# Shaping a minibinder against a Brachyspira DUF4468 protein

A leucine near the end of a long, greasy N-terminal helix is the landmark of this site, touched by both of the helices that the 90-residue minibinder presents. The target is a DUF4468 domain-containing protein from Brachyspira. All structures here are predictions, and every statement about binding is computed from them rather than measured.

Target sequence: MKNKLKYLFILLLLFVNNLFSEQKIFLSSNLIGDDLRKKIVNWVKESSINEENYKILDNGFIYFFYVSNIDDENKFLCFDITFNLQYDKFIVDFSNPKIFDKEKNEIKDLEFSTLSKLTKTGWFKSYNEEIDKIVEELENIIN

Starting binder: SLKAARQGLFMMFVRLAEMIKEVMDDEDKLREQWPAIQAVFADIKAGYERVKRMTPEQGGQPENLERVAQYRTVVNILRMILDELEEMIQ

The predicted pose of the binder on its target:
């Protein structure tokens, strides 16, 4: 009985954490195929701190660890962006928000205490606002 | 707006999870907080139904429909947890 409650609570935390994930689908009318891929790859390279933060695969997948310009005392909002590039559309997943502490060169993973702090300190709002900004940038690229 | 409703629901999930953590190992504290826990869960159920109603079921974007299913899963897990907590105090 105690073990069942602990198990259910761990499941709760896993599923609540997954709710940070957002997915957006972009339909491209003006750019297709290789032209679309080139524009998205360029955006990733221009948005990245360095080449270590992204991996571009031949199958149309791009994995990008995004470090935002949003800072609070040398702590930066970071998260994963995954692209699935297709012929006339692409799918973008945003997930796994984290705090990068530049002074300690340390990334703080999400724990329940961190999750509660994120929602209380405005970082969750910043995460959603940064996603909105990125979505607008990507929409502008393909229109 | 749907975005605001989803954010509000998410914050209630976090709030109830915090309340559960504070009481799950303390039967006396659970008895004290049980009415408040039930009230927050009722608010969560109402918030879930609001989000579900606001999400376009026909022609809605697949990611929005998947998110409603994810919310339903969290609500179901919360119900199972509350059933266990209720049994502890009866």
């Amino acid at each position: 009985m105690k073990n069942k409650l602990k198990y259910l609570f761990i499941l709760l935390l896993l599923f609540v954490n997954n709710l940070f994930s957002e997915q957006k689908i972009f339909l491209s009318s003006n750019l297709i195929g290789d032209d679309l891929r080139k524009k998205i790859v360029n955006w990733v390279k221009e948005s990245s701190i360095n080449e270590e933060n992204y991996k571009i695969l031949d199958n149309g997948f791009i994995y990008f660890f995004y470090v935002s310009n949003i800072d609070d005392e040398n702590k930066f909002l970071c998260f994963d962006i995954t692209f699935n590039l297709q012929y006339d559309k692409f799918i973008v997943d945003f997930s796994n928000p984290k705090i990068f502490d530049k002074e300690k060169n340390e990334i703080k993973d999400l724990e329940f205490s961190t999750l509660s702090k994120l929602t209380k300190t405005g970082w969750f709002k910043s995460y959603n606002e940064e996603i909105d900004k990125i979505v607008e940038e990507l929409e502008n690229i393909i229109n | 707006s749907l975005k605001a409703a989803r954010q509000g629901l998410f914050m209630m999930f976090v709030r109830l999870a915090e309340m559960i953590k504070e009481v799950m190992d303390d039967e006396d504290k659970l008895r004290e907080q049980w009415p408040a826990i039930q009230a927050v869960f009722a608010d969560i159920k109402a918030g879930y139904e609001r989000v579900k109603r606001m999400t376009p079921e026909q022609g809605g974007q697949p990611e929005n429909l998947e998110r409603v299913a994810q919310y339903r899963t969290v609500v179901n897990i919360l119900r199972m947890i509350l059933d266990e907590l209720e049994e502890m105090i009866q």

That leucine is target Leu19. Binder helix 3 runs along the hydrophobic stretch leading up to it, while helix 1 also reaches a second target surface, from Phe112 to Asp132. Each variant is made from and compared with the parent, the best design so far. All substitutions are in the binder.

## Lys3 to Arg, Val14 to Arg, Lys21 to Leu, Met24 to Leu

Predicted binding is greatly reduced, and the variant cannot be placed reliably on the target. In the parent, Val14 rests against target Leu115 and Ser116. A long, charged arginine may not fit there, though there are no dependable new contacts to check this against.

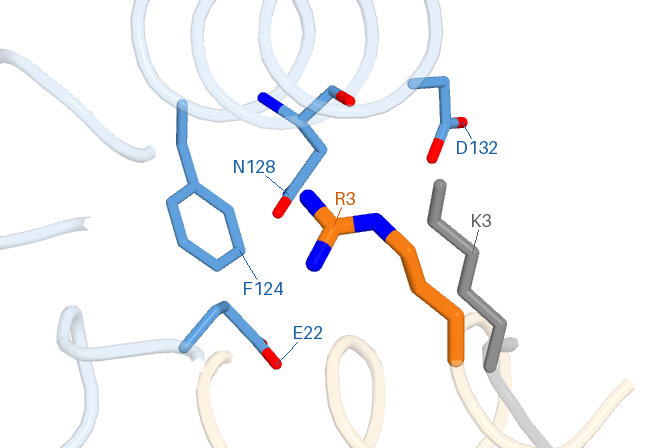
Lys3 to Arg overlaid on the parent's pose near target Glu22, Phe124, Asn128 and Asp132, with the old side chain gray, the new one orange and target residues blue. Each close-up shows one of several predicted models, with close polar atoms joined by dashes; the text counts only contacts that most of the models share.

## Lys3 to Leu, Val14 to Ser, Lys21 to Ala

This is a far poorer predicted binder, and it shifts on the target. Position 3 exchanges its salt bridge to target Asp132 for contact with Ile25 and Val135, while Ser14 moves to target Leu118. Ala21 keeps target Phe9 but loses Phe112. Removing a charge pair and nonpolar surface together may leave helix 1 poorly anchored.

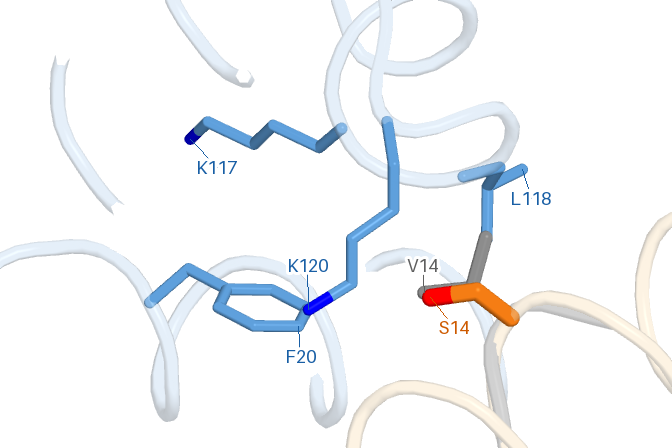
Val14 to Ser, with the parent overlaid on the new pose, near target Phe20, Lys117, Leu118 and Lys120.

## Phe10 to Ile, Met11 to Ile, Ala17 to Ile, Glu84 to Ile

Predicted affinity increases, and this variant becomes the parent. Ile10 covers less than the phenylalanine did but retains target Leu19, Phe20 and Phe124. Ile11 settles against target Thr119 and Phe124, where methionine only grazed Thr119.

Ala17 reached only target Phe112, whereas Ile17 adds Phe9, Leu12, Leu13 and Val16. Ile84 gives up a salt bridge to target Lys4 and lies against Met1, Lys4 and Leu5. Branched nonpolar side chains plausibly suit these largely greasy surfaces, but no single substitution can take the credit.

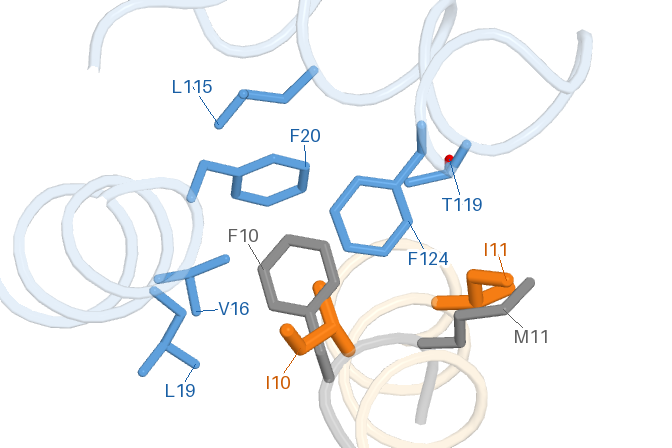
Phe10 to Ile and Met11 to Ile beside target Val16, Leu19, Phe20, Leu115, Thr119 and Phe124.

## Ile17 to Val, Tyr71 to Glu, Thr73 to Ala, Leu85 to Phe

Predicted binding is essentially unchanged, so the parent stays. The shorter Val17 loses target Leu13 and Val16, while Glu71, Ala73 and Phe85 still meet target Leu19, Phe15 and Leu5, respectively. These positions appear to allow some variety.

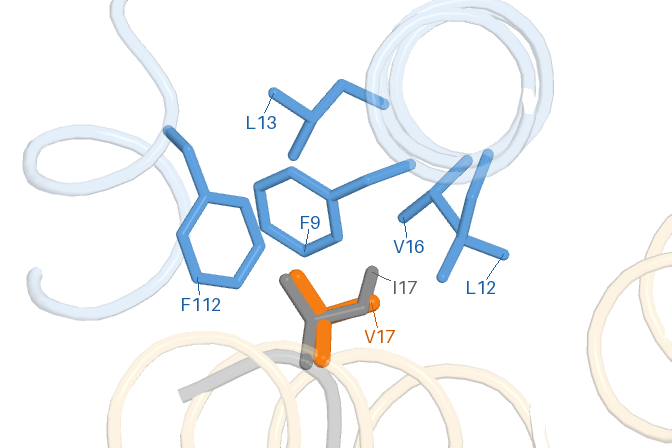
Ile17 to Val among target Phe9, Leu12, Leu13, Val16 and Phe112.

## Val14 to Ile, Met24 to Leu, Arg67 to Phe, Leu78 to Met

The predicted effect is negative. Binder Arg67 made a salt bridge to target Glu22 and hydrogen bonds to the backbone of Leu19 and Ser21. Phenylalanine can form neither and finds no lasting contact. Ile14 keeps target Ser116 but loses Phe20, Phe112 and Thr119, so either position could explain the decline.

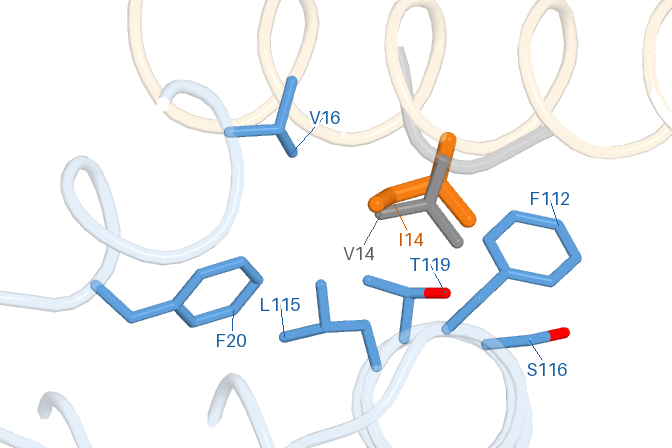
Val14 to Ile near target Val16, Phe20, Phe112, Leu115, Ser116 and Thr119.

## Ile11 to Asn, Ile77 to Met, Leu85 to Trp

Predicted affinity decreases. Asn11 keeps target Thr119 but loses Phe124, while Met77 and Trp85 meet the same partners as before. Binder Met24 also loses target Leu5. A polar amide in a nonpolar patch, or tryptophan crowding Leu5, may be responsible.

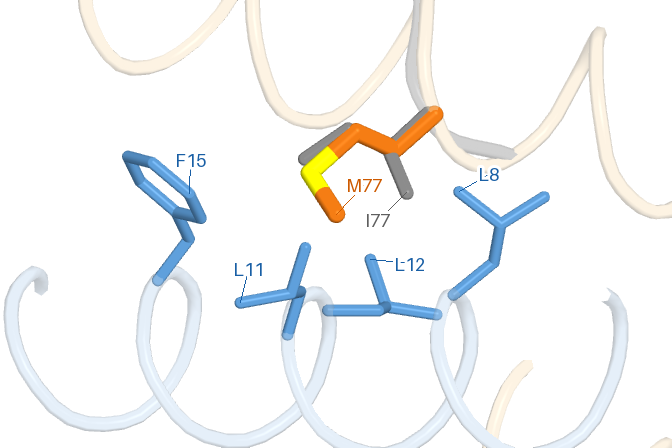
Ile77 to Met beside target Leu8, Leu11, Leu12 and Phe15.

## Ile10 to Phe, Lys21 to Met, Leu78 to Ile, Ile84 to Glu

The variant is a poorer predicted binder. Phe10 regains a broad footprint, adding target Val16, Leu115 and Thr119, and Glu84 restores the salt bridge to target Lys4. However, binder Ile11 loses target Thr119, and binder Val14 loses target Phe20. The ring may win its contacts at its neighbours' expense.

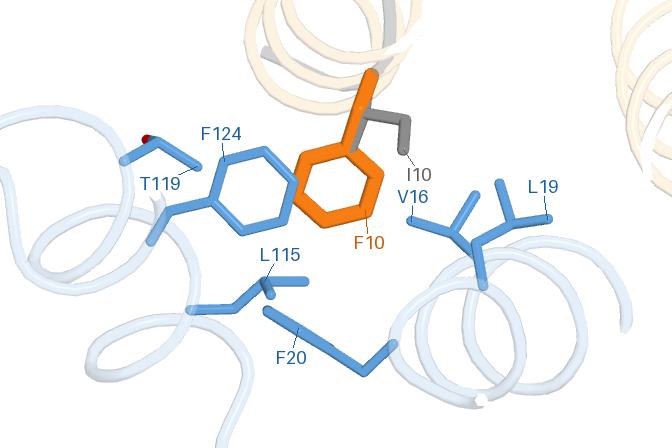
Ile10 to Phe among target Val16, Leu19, Phe20, Leu115, Thr119 and Phe124.

## Lys3 to Gln, Glu18 to Pro, Leu85 to Val

Predicted affinity decreases sharply, and no trustworthy binding arrangement emerges. The substitutions remove the charges that paired with target Asp132 and Lys120. Proline also lacks the backbone hydrogen that a helix uses for bonding, so it may distort helix 1.

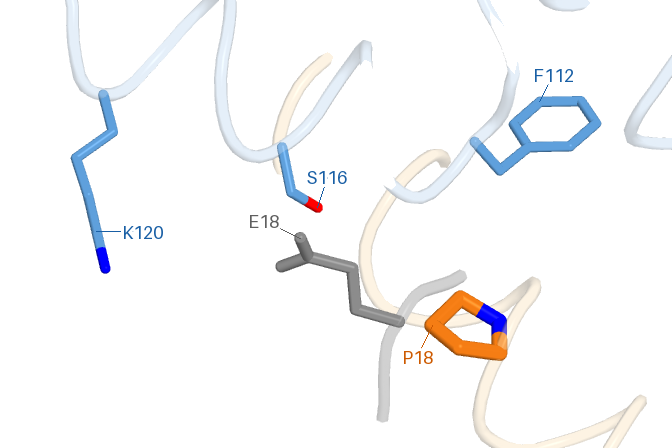
Glu18 to Pro near target Phe112, Ser116 and Lys120.

## Gln7 to Glu, Glu18 to Val, Met80 to Gln

The predicted effect is roughly neutral, and the parent is retained. Glu7 gains a hydrogen bond to target Asn128. Val18 stays against target Phe112 but forfeits the bonds to Ser116 and Lys120, and Gln80 only brushes target Leu8. The gain and losses may cancel, or each may be small.

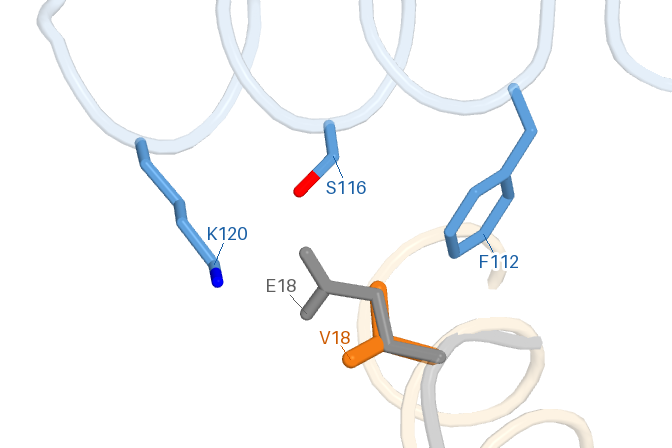
Glu18 to Val beside target Phe112, Ser116 and Lys120.

## Ile10 to Tyr, Arg67 to Lys, Tyr71 to Ile, Ile81 to Met

Predicted binding is reduced. Lys67 preserves the hydrogen bonds to the target backbone but lacks arginine's salt bridge to Glu22. Binder Tyr10 and Val14 both lose target Phe20, and Ile11 loses target Thr119. As with phenylalanine, a ring at position 10 may be disturbing its neighbours.

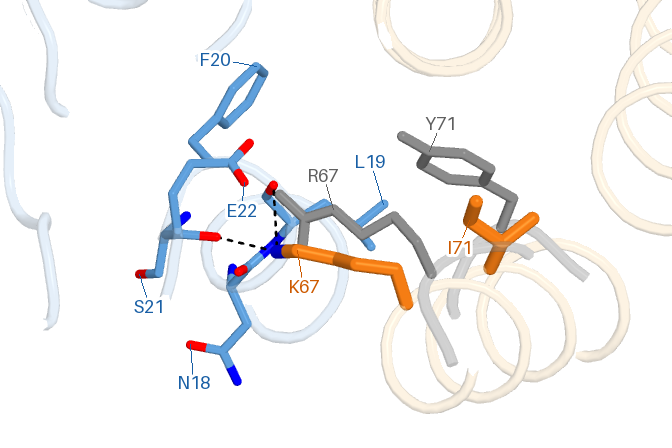
Arg67 to Lys and Tyr71 to Ile beside target Asn18 through Glu22.

## Lys21 to Arg, Met24 to Leu, Leu78 to Asp, Glu87 to Met

Predicted affinity holds about level, and nothing is carried forward. Arg21 and Leu24 maintain contact with target Phe9, and position 87 still only skims target Met1. Asp78 nearly lets go of target Leu12, suggesting that the leucine it replaces contributes little.

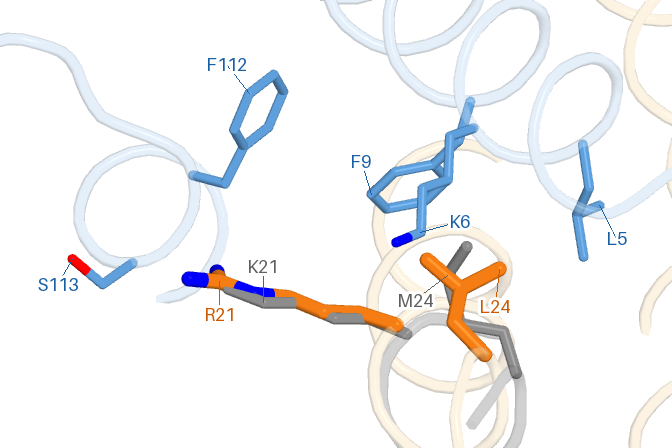
Met24 to Leu and Lys21 to Arg near target Leu5, Lys6, Phe9, Phe112 and Ser113.

## Gln7 to Glu, Gly8 to Asp, Arg72 to Glu

Predicted binding is improved, making this the new parent. Glu7 keeps target Phe124, hydrogen-bonds to Asn128 and now lies against Lys125. Binder Asp8 lightly touches that same lysine, while position 72 remains out of contact.

All these substitutions make the binder more negative, which may suit the area around target Lys125, although no new salt bridge appears. Glu7 also featured in an earlier neutral variant, so its own share is uncertain.

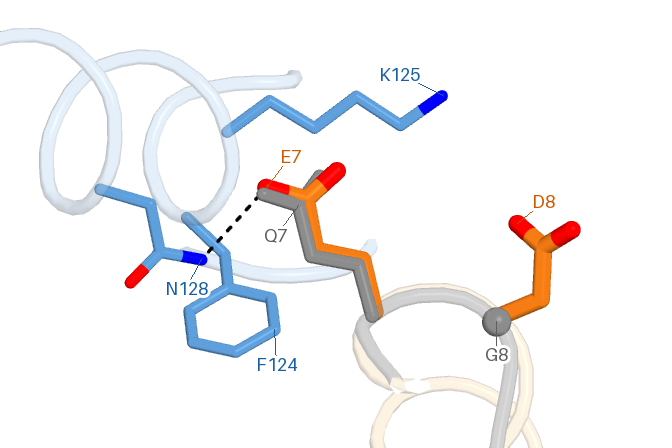
Gln7 to Glu and Gly8 to Asp beside target Phe124, Lys125 and Asn128.

## Met12 to Leu, Ile17 to Ala, Ile84 to Ala

Predicted binding is about the same, and the parent stands. Ala17 retains only target Phe112, Ala84 scarcely reaches target Leu5, and position 12 stays off the interface. The contacts do not explain why so much packing is dispensable. The result hints that positions 10 and 11 mattered more in the earlier gain from isoleucines.

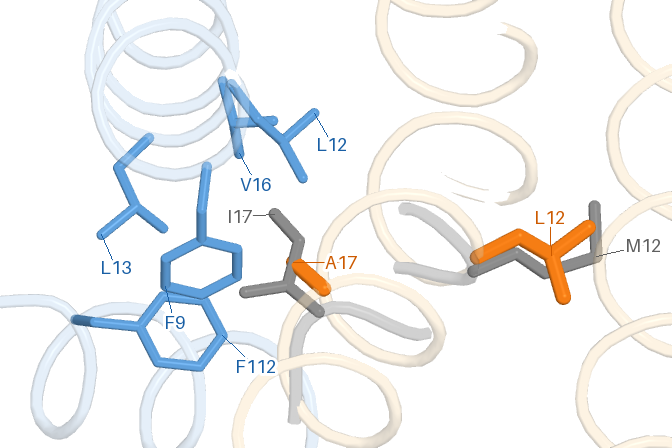
Ile17 to Ala and Met12 to Leu, with target Phe9, Leu12, Leu13, Val16 and Phe112.

## Ile11 to Leu, Arg67 to Tyr, Ile84 to Leu, Leu85 to Asn

The predicted effect is strongly negative, and the binder changes position. Tyr67 bonds to the backbone of target Ser21 but loses Leu19 and Glu22. Leu84 leaves the target, and Asn85 only grazes target Lys4 and Leu5. Loosening both ends of helix 3 probably lets it slide.

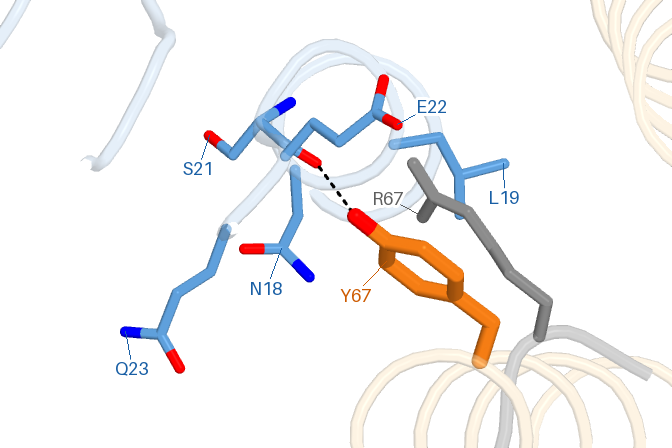
Arg67 to Tyr near target Asn18, Leu19, Ser21, Glu22 and Gln23.

## Ile11 to Met, Glu18 to Val, Val74 to Ile

A much poorer predicted binder results. Met11 loses target Thr119, and Val18 drops the bonds to target Ser116 and Lys120, although Ile74 adds target Leu19. Val18 was tolerated in different company, so the cost may come from weakening positions 11 and 18 together, or from extra bulk at 74.

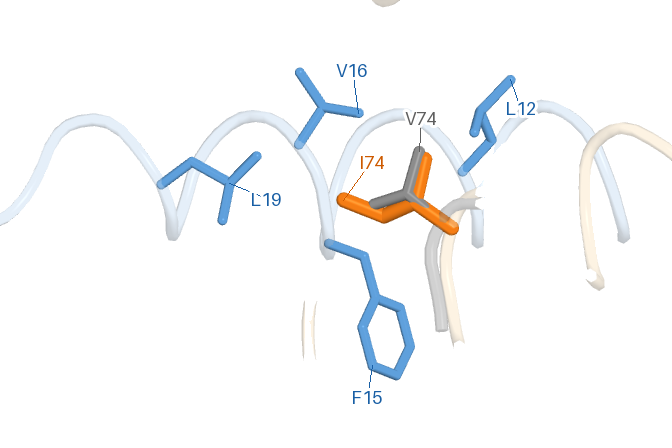
Val74 to Ile among target Leu12, Phe15, Val16 and Leu19.

## Val14 to Phe, Gln70 to Glu, Ile77 to Pro, Ile81 to Lys

Predicted affinity falls steeply, and the binder sits differently. Glu70 and Pro77 lose hold of the target, Lys81 leaves target Leu5, Leu8 and Leu12 for Phe15, and the salt bridges to target Lys120 and Glu22 disappear. A proline within helix 3, a charge facing leucines and a bulky ring at position 14 are all plausible causes.

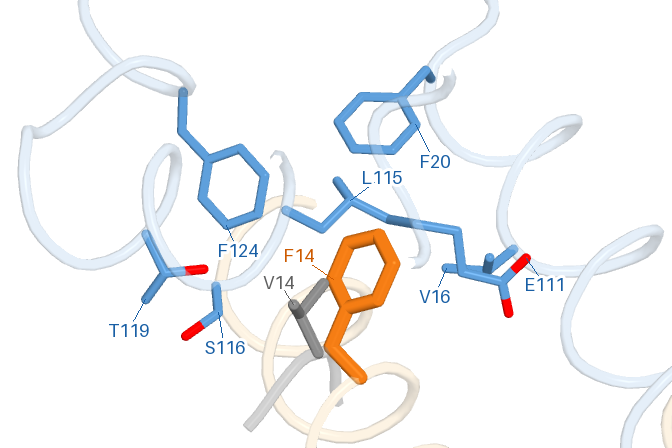
Val14 to Phe near target Val16, Phe20, Leu115, Ser116 and Thr119.

## Lys3 to Arg, Glu7 to Leu, Glu18 to His, Ile84 to Val

Here predicted binding is severely reduced. Arg3 keeps the salt bridge to target Asp132, and Val84 keeps the isoleucine's partners. The likelier trouble is the removal of both glutamates: Leu7 cannot hydrogen-bond to target Asn128, and His18 loses target Ser116 and Lys120.

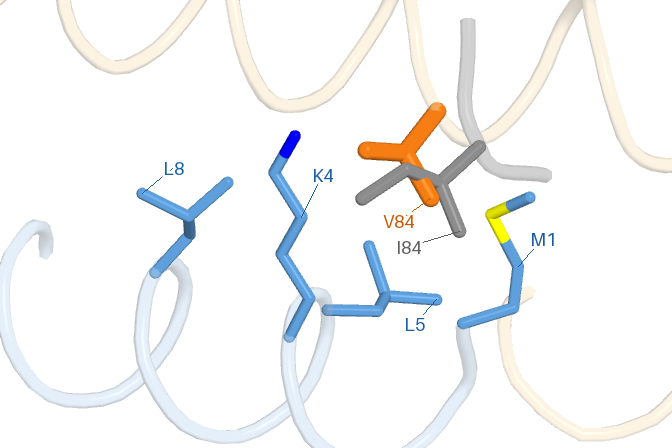
Ile84 to Val beside target Met1, Lys4, Leu5 and Leu8.

## Lys3 to His, Ile10 to Leu, Ile11 to Gln

This combination is a far poorer predicted binder. His3, shorter and mostly uncharged, loses target Asn128 and the salt bridge to Asp132. Leu10 no longer reaches target Phe20, and Gln11 still meets target Thr119 but is polar. Helix 1 probably suffers from losing charge pairing and hydrophobic fit at once.

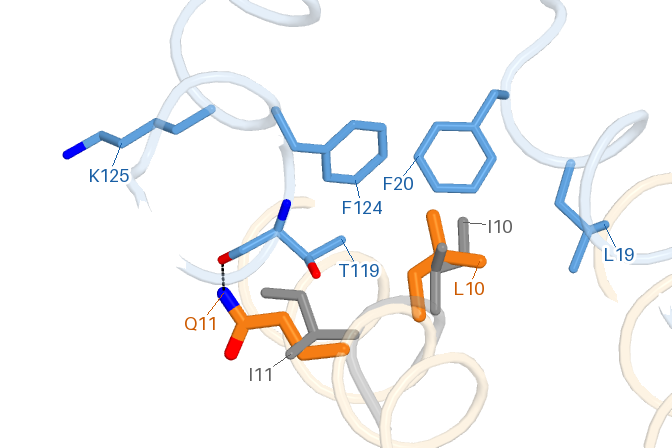
Ile10 to Leu and Ile11 to Gln near target Leu19, Phe20, Thr119, Phe124 and Lys125.

## Glu7 to Gln, Ile10 to Gln, Glu32 to Ala, Ile84 to Val

Predicted affinity decreases. Gln7 loses target Lys125 and the hydrogen bond to Asn128, while Gln10 loses target Phe20. Position 32 is off the interface and Val84 keeps the same partners, which points toward the helix 1 substitutions.

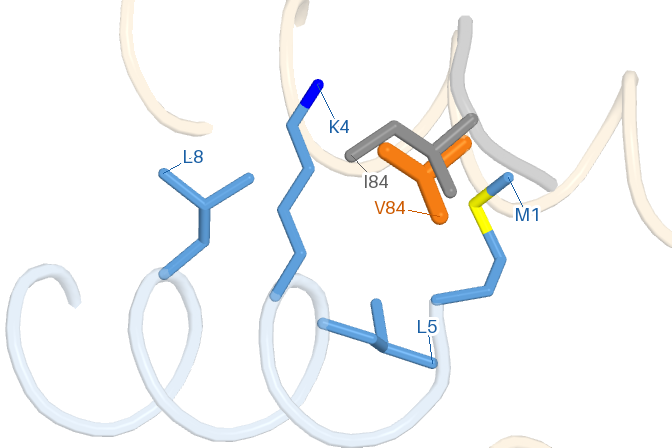
Ile84 to Val, with target Met1, Lys4, Leu5 and Leu8.

## The final design

The best design is the parent established by Gln7 to Glu, Gly8 to Asp and Arg72 to Glu, which also carries the isoleucines at positions 10, 11, 17 and 84. It is a far better predicted binder than the starting design, and its interface is modelled with confidence.

Final binder: SLKAAREDLIIMFVRLIEMIKEVMDDEDKLREQWPAIQAVFADIKAGYERVKRMTPEQGGQPENLERVAQYETVVNILRMILDILEEMIQ

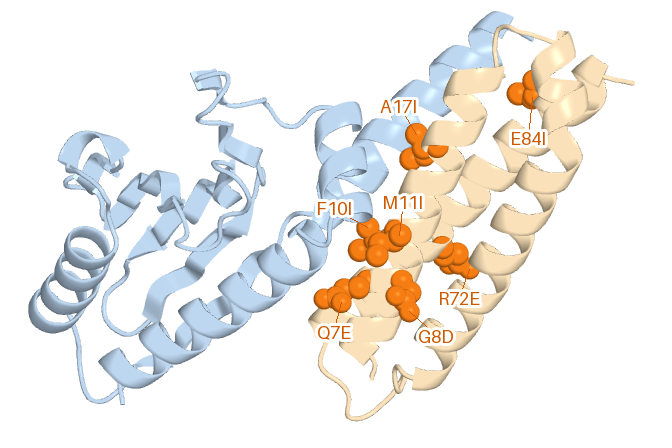
The final complex, with the target pale blue, the binder pale orange and side chains that differ from the start as orange spheres.

## What this target wants from a binder

The predictions favor compact, branched hydrophobic side chains on helix 1: Ile10 against target Leu19, Phe20 and Phe124, Ile11 against target Thr119, and Val14 against target Phe20 and Phe112. Around these they favor polar partners, pairing binder Lys3 with target Asp132, Glu7 with target Asn128 and Lys125, and Glu18 with target Ser116 and Lys120. Because substitutions always came in groups, these preferences are inferred.

On helix 3, arginine is the only residue tried at position 67 that engages both target Glu22 and the nearby backbone. Binder Val74, Ile77 and Ile81 supply nonpolar cover for the target's N-terminal helix, while binder positions 17, 71, 73, 78 and 84 look more forgiving.

The predictions disfavor variants with aromatic or polar residues at binder position 10, polar residues at 11, replacements for Lys3, Val14 or Arg67, or proline in either contact helix.